User: What is the target?

Reply: It is a uracil-DNA glycosylase-like domain-containing protein from Clostridia. The site is a largely acidic helix with some hydrophobic patches, plus neighbouring loops. All structures and binding outcomes here are computed predictions, not measurements.

User: Here is the target: MINEIMNCNKCNMCNNQRPLLDKVEKCDVMWVGLSAKQVDNVLDEVPLSVATKSGKLINEMESEVQGCKFYKTNVVKCLPLNNNGKLRYPTKKEMDLCIVNLKKEIELLKPKIIILLGNNVIQSVEKSMKVTFDKFNDYEYKLYKYGEFSFLPIHHPSYISVYKRKSKEIYIDSVKELIMLSL

And the starting minibinder: QPLITSDQYKAQMRQIRQAMLAAMQIPDQELRQARIEALSAQMRKLVRRYLESLKERERRRRRRRRRRQ

Predicted complex (target, then binder):
Amino acid sequence: MINEIMNCNKCNMCNNQRPLLDKVEKCDVMWVGLSAKQVDNVLDEVPLSVATKSGKLINEMESEVQGCKFYKTNVVKCLPLNNNGKLRYPTKKEMDLCIVNLKKEIELLKPKIIILLGNNVIQSVEKSMKVTFDKFNDYEYKLYKYGEFSFLPIHHPSYISVYKRKSKEIYIDSVKELIMLSL
Amino acid sequence: QPLITSDQYKAQMRQIRQAMLAAMQIPDQELRQARIEALSAQMRKLVRRYLESLKERERRRRRRRRRRQ
Repeated sequence: MINEIMNCNKCNMCNNQRPLLDKVEKCDVMWVGLSAKQVDNVLDEVPLSVATKSGKLINEMESEVQGCKFYKTNVVKCLPLNNNGKLRYPTKKEMDLCIVNLKKEIELLKPKIIILLGNNVIQSVEKSMKVTFDKFNDYEYKLYKYGEFSFLPIHHPSYISVYKRKSKEIYIDSVKELIMLSL
Repeated sequence: QPLITSDQYKAQMRQIRQAMLAAMQIPDQELRQARIEALSAQMRKLVRRYLESLKERERRRRRRRRRRQ
């Protein structure tokens, strides 16, 4: 199952960079970003690493939750580049093609909670899973039960770090609360 | 009414979080879930109150600036 993801050729983005995956282990919490960043070696690097502002904030939200196993991934696991070789947002079609790999990760790793990072990820999951999430009301996030797990749609960490620094503690505490509630 | 400060928020949140961590160790599932839900509700109320404090401080700052102009 994971070898199918690692060897995925469903779109041309695999020519830019092979799929970027975290260490494959069963998890309690799965973090889902939009698309992979460029790395030197996909075998040595992980999605949403602490080297990034988003990864640092995620690491802070993971603190104090002892015994909890975390897994990090993206909807788009390969690297979306424009014609100039610069990072771009993936297209809706690219997200639709790659989200089948996210479904394989969910089935294999059996998270209790799946945290969706930002509107593009949220909309992709809404379309693929036939679910509807409410629009954000400040930092009052909601858990959405889906079979054996819950979705947790939240603002993207980089949006908070760049544009909402005064609300950072509220954001972290609100997400931590729902992680603890779901375990 | 009174706005809460960042330090007051942090102190109150720390107390609720410590109670939450302790509640996660309750062996009985029904009692554990009920306690965690009650503490989650307390955390949400504190978050709302602090967010309103931040918004109200910003509104007061904007009013003072407009009066000086």

How do they meet?

Reply: Two binder helices lie against the target's helix, from E169 to L181, and the second also reaches the D138–E140 loop. Mutations are always in the binder, while residues numbered above 100 are the target's. Each step is compared with the current lead, initially this design.

User: The first step is L21A+S40D+E58D. In helix 1, L21 grazes the target's E64 and M180. In helix 2, S40 hydrogen-bonds to E177 and E58 brushes K166. Is the variant predicted to bind more strongly?

Reply: No, it appears to bind far more weakly, so it is dropped. The binder adopts a different pose, with D40 hydrogen-bonding to N119 and neither A21 nor D58 in steady contact. An acid facing E177 may disfavor the original pose.

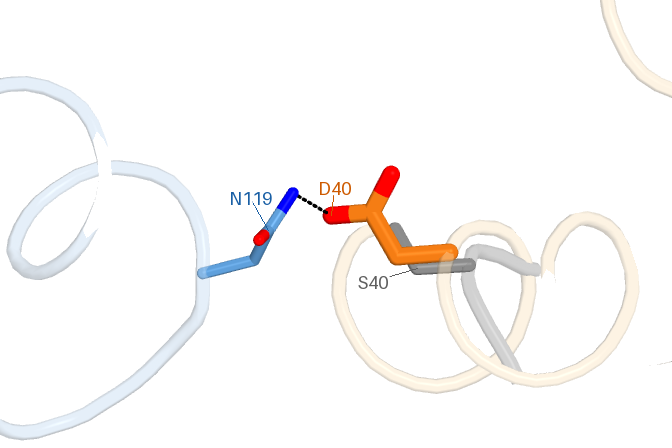
S40D with target N119, the old binder laid onto the new pose; old side chains are gray, new ones orange and target residues blue. Throughout, dashed lines are the polar contacts of just the one model drawn; only those that persist from model to model count as bonds in the text.

User: Take P2R+K10R+K55E. Loop residue P2 has no steady contact, while K10 in helix 1 and K55 in helix 2 form salt bridges with E169 and D138. How would you classify the predicted effect on binding?

Reply: Decreased, so the lead stands. R2 stays free and R10 keeps the bridge, but E55 puts a negative charge beside D138. That repulsion is the likeliest cause.

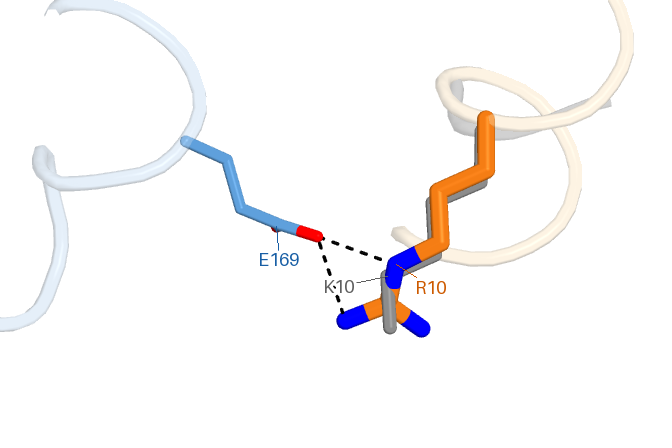
K10R beside target E169.

User: In M20E+L51I+E58Y, helix 1's M20 packs against M180, helix 2's L51 covers D138, Y139 and I170, and E58 brushes K166. What is the modelled outcome?

Reply: Severely impaired binding, and nothing is kept. I51 retains its partners and Y58 has none. E20 lies near E177, probably repelling it, and the binder loses R44's bridge to E177 along with packing by S40 and I36.

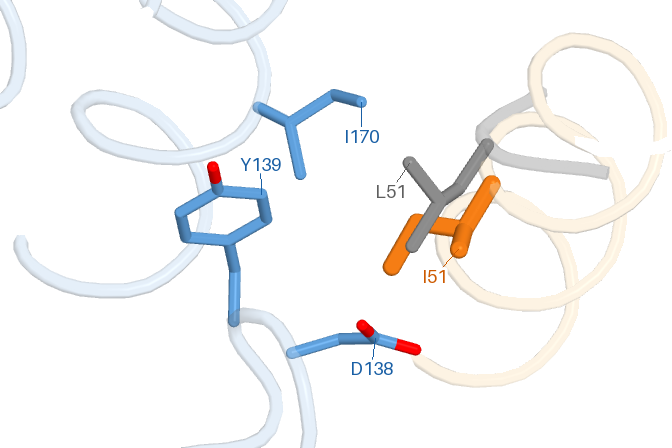
L51I with target D138, Y139 and I170.

User: Now K10R+R17S+I36L. K10 pairs with E169, helix 1's R17 bridges to D173 but sits near K176, and helix 2's I36 rests on L181. Is stronger binding predicted?

Reply: Yes, and this becomes the current lead. R10 keeps the bridge, S17 hydrogen-bonds to K176, and L36 only skims M180 and L181. Removing the repulsion with K176 may outweigh losing the D173 bridge, though no mutation is isolated.

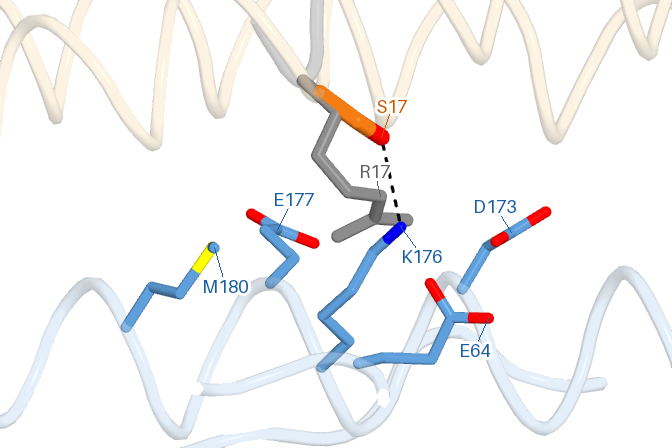
R17S with target E64, D173, K176, E177 and M180.

User: What about D7A+S40L+E58D? Helix 1's D7 and helix 2's E58 have no steady partner, and S40 hydrogen-bonds to E177. How does predicted binding change?

Reply: It is essentially unchanged, so the lead stays. A7 remains free, L40 packs against L178 and L181, and D58 bridges to K166. S17 switches to E177, while M20 and M24 leave M180. Gains and losses may cancel.

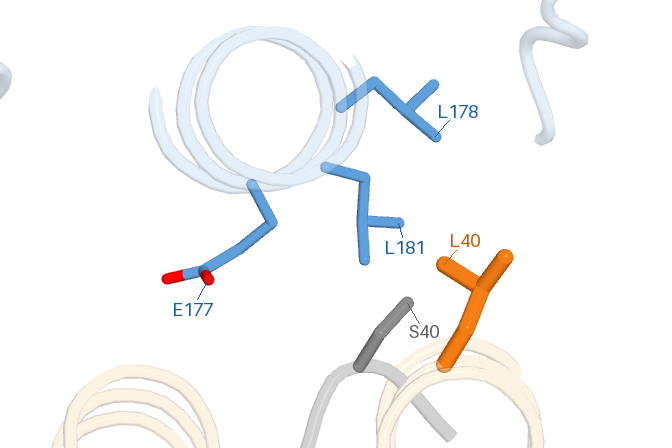
S40L with target E177, L178 and L181.

User: Consider R10Y+Q33K+L54K. R10 bridges to E169, while in helix 2, Q33 grazes L181 and L54 grazes K166 and I170. What outcome is computed?

Reply: Greatly impaired binding, so these are discarded. Y10 touches E169 but cannot pair with its charge, a plausible cost. K33 has no steady contact, and K54 hydrogen-bonds to K166's backbone, apparently without compensating.

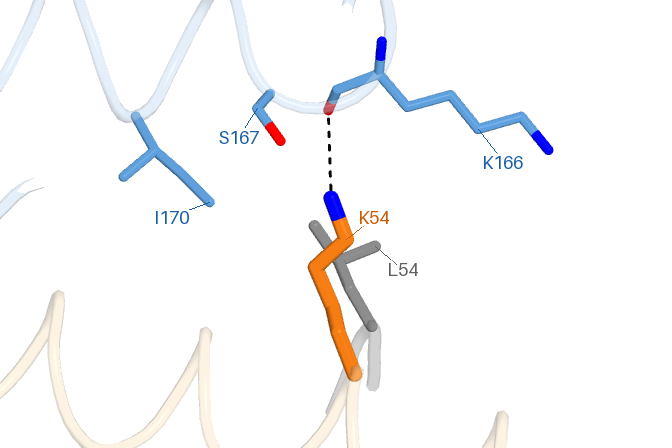
L54K with target K166, S167 and I170.

User: With M13V+Q33L+R61Y, helix 1's M13 lies against D173, Q33 grazes L181, and helix 2's R61 is near the like-charged K166. Is the variant expected to bind more strongly?

Reply: No, more weakly, leaving the lead in place. V13 and L33 keep the same partners, Y61 has none, and S17 loses its bond to K176. Short, branched valine may fit less well and is a poorer helix former, but the contacts give no clear explanation.

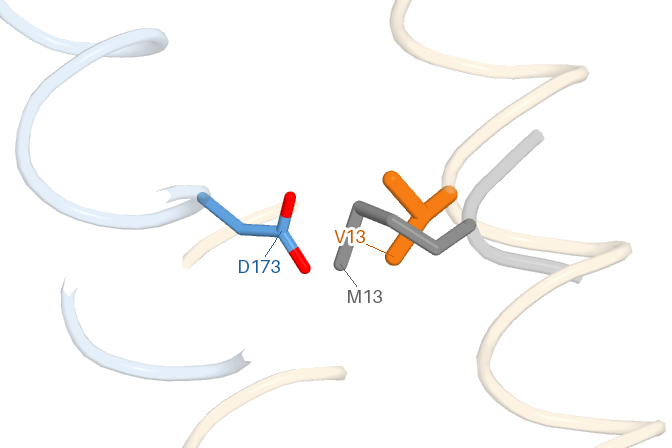
M13V beside target D173.

User: Next is S6R+S40L+R44N. Helix 1's S6 has no steady contact. In helix 2, S40 hydrogen-bonds to E177 and R44 bridges to it. How would you classify predicted binding?

Reply: Increased, and all three join the current lead. R6 adds a salt bridge to E169, L40 packs against L181, and N44 rests on E140. S17 shifts to E177, and M20 moves from M180 to L181. S40L brought no net gain in its earlier combination, so the new bridge is a plausible contributor, though it is not isolated.

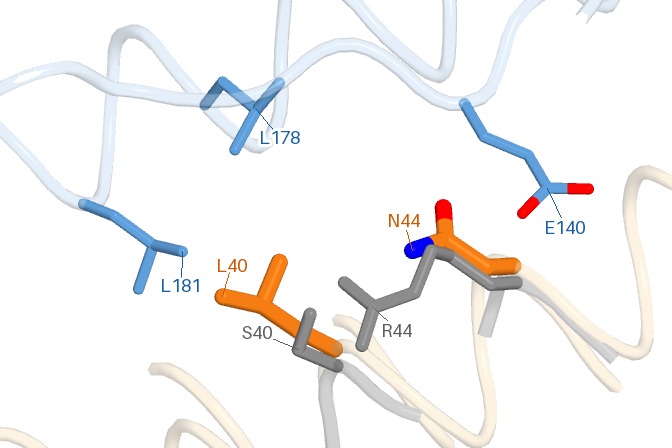
S40L+R44N with target E140, L178 and L181, the old binder laid onto the new pose.

User: For M20L+L21F+N44L, M20 lies against L181, L21 skims M180 and N44 rests on E140. What is the predicted outcome?

Reply: Severely impaired binding, so the lead holds. The variant has no reliable placement, leaving no contacts to explain the result or single out a mutation.

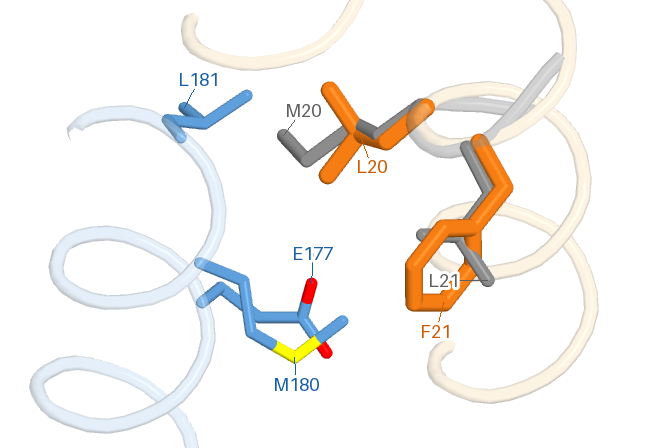
M20L+L21F with target E177, M180 and L181, the variant laid onto the earlier design's pose.

User: Try R6Q+L36E+E58R. R6 bridges to E169, L36 packs against L181 and E58 brushes K166. Is binding predicted to strengthen?

Reply: No, it appears far weaker, and none is kept. Q6 offers E169 only a hydrogen bond, E36 sets a charge against hydrophobic L181, and R58 has no steady partner. Both the lost bridge and the mismatch at L181 could matter.

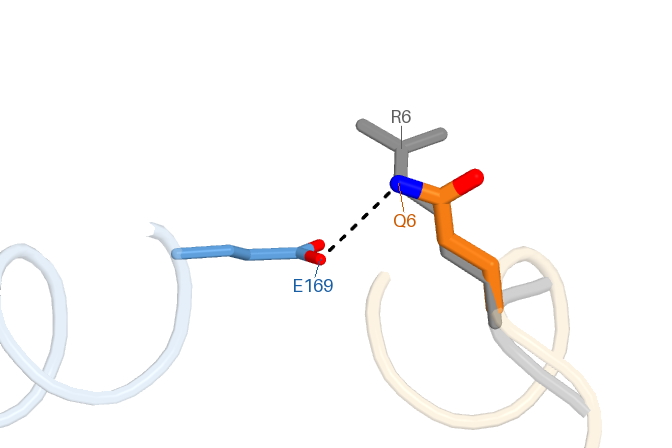
R6Q beside target E169.

User: Y9V+S17A+M24T is all in helix 1. Y9 packs against E169 and D173 and hydrogen-bonds to the latter, S17 bonds to E177, and M24 touches L181. What is the modelled effect on binding?

Reply: A large decrease, so the lead is retained. The pose changes, with V9 on L181, A17 grazing K145 and T24 free. Losing two hydrogen-bonding hydroxyls and some bulk probably unseats this helix.

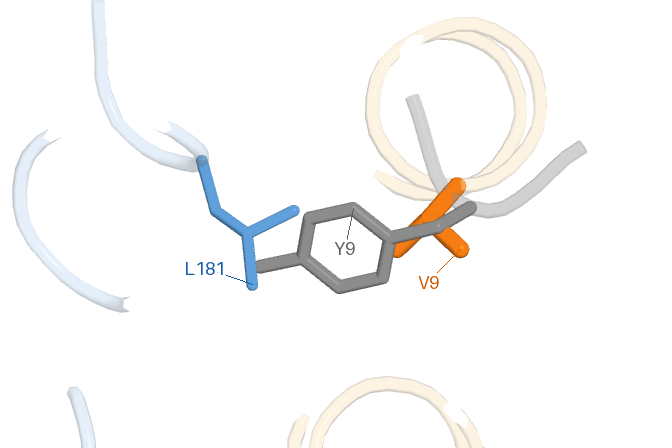
Y9V with target L181, the old binder laid onto the new pose.

User: In helix 2, consider L36I+M43R+L54S. L36 touches L181, M43 lies against E177, and L54 skims K166, S167 and I170. How would you characterise predicted binding?

Reply: Greatly impaired, so this is set aside. I36 keeps L181, and S54 loses contact. R43 lies against E177 and hydrogen-bonds to S174 but forms no salt bridge. Confining an unpaired charge may be costly, as may losing leucine's cover at 54.

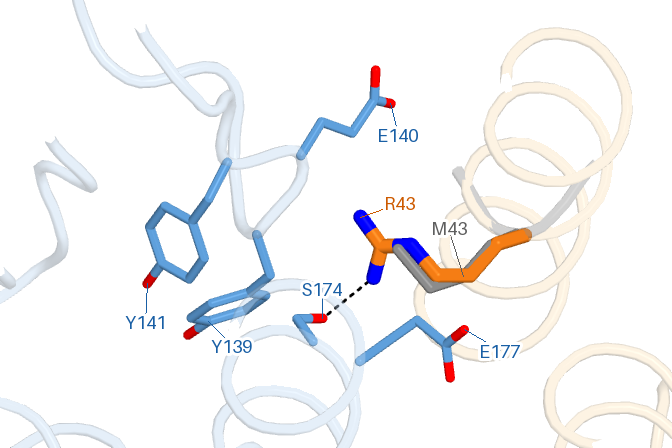
M43R with target Y139, E140, Y141, S174 and E177.

User: And M20F+N44R+V47L? M20 touches L181, N44 rests on E140, and helix 2's V47 packs against Y139 and I170. Is stronger binding expected?

Reply: No, it appears weaker, so the lead stays. F20 moves to E177, R44 hydrogen-bonds to Y141's backbone, and L47 trades Y139 for S174. Y9 also loses its packing on E169. The larger side chains may disturb a snug fit.

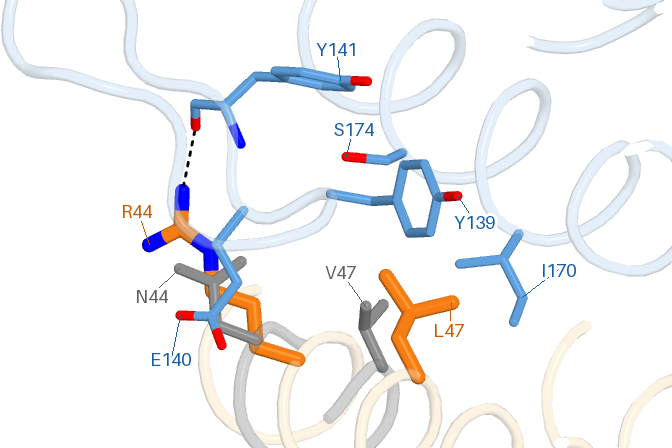
V47L+N44R with target Y139, E140, Y141, I170 and S174.

User: Take I4M+M20L+E58D. Loop residue I4 has no steady contact, M20 touches L181 and E58 brushes K166. How would you classify the computed effect on binding?

Reply: Increased, making this the current lead. M4 stays free, L20 packs against both E177 and L181, and D58 bridges to K166. Those contacts plausibly help, but M20L and E58D also appeared in combinations that brought no gain, so neither guarantees improvement.

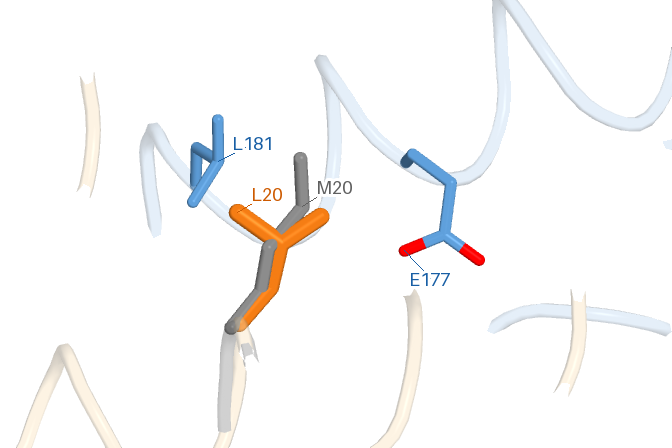
M20L with target E177 and L181.

User: In Y9W+L36F+R48L, Y9 packs against E169 and hydrogen-bonds to D173, L36 grazes L181, and helix 2's R48 bridges to E140. What outcome is predicted?

Reply: Severely impaired binding, and the mutations are dropped. No dependable pose emerges, so the cause is uncertain. Tyrosine's hydroxyl and arginine's charge are both gone, and the larger rings may not fit.

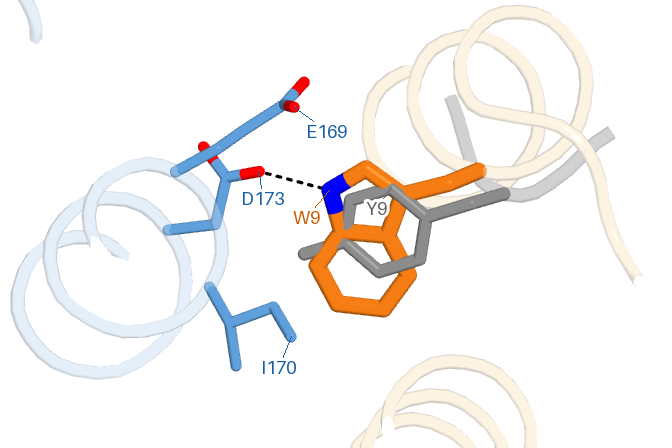
Y9W with target E169, I170 and D173.

User: Which design is best overall?

Reply: The one carrying I4M+S6R+K10R+R17S+M20L+I36L+S40L+R44N+E58D. It is predicted to bind far better than the start, with a confidently modelled interface.

Its sequence is: QPLMTRDQYRAQMRQISQALLAAMQIPDQELRQARLEALLAQMNKLVRRYLESLKERDRRRRRRRRRRQ

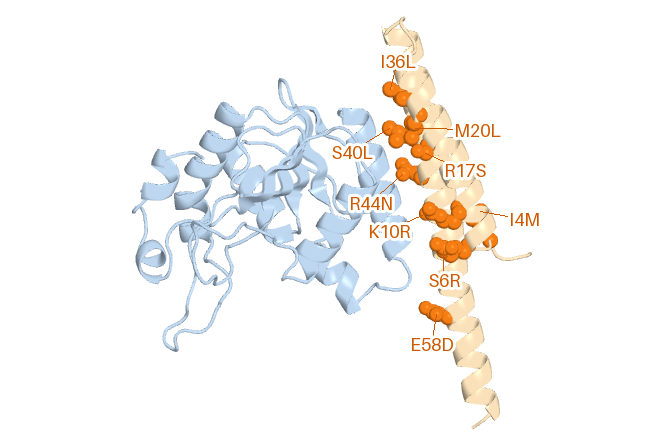
The final complex, with the target pale blue, the binder pale orange and side chains differing from the start as orange spheres.

User: What does this target want from a binder?

Reply: The predictions favor matched charges around a well-fitted, mostly hydrophobic contact surface. On the binder, that means R6 and R10 against the target's E169, R48 against E140, and D58 against K166. Y9 and the small, polar S17 supply hydrogen bonds to D173 and E177.

For packing, they favor L20, M24 and L40 around L181, and V47, Y50 and L51 over I170 and the adjacent loop. M13 and M43 lie along D173 and E177, N44 rests on E140, and L54 covers S167.

They disfavor binder acids at 20, 40 or 55, near the target's own acids, and charges at packing positions 36 and 43. Variants that remove the positive charge at 6, 10 or 48, replace Y9, or add bulk at 20 and 47 also fare worse. Every step combines mutations, so each single-position preference remains an inference.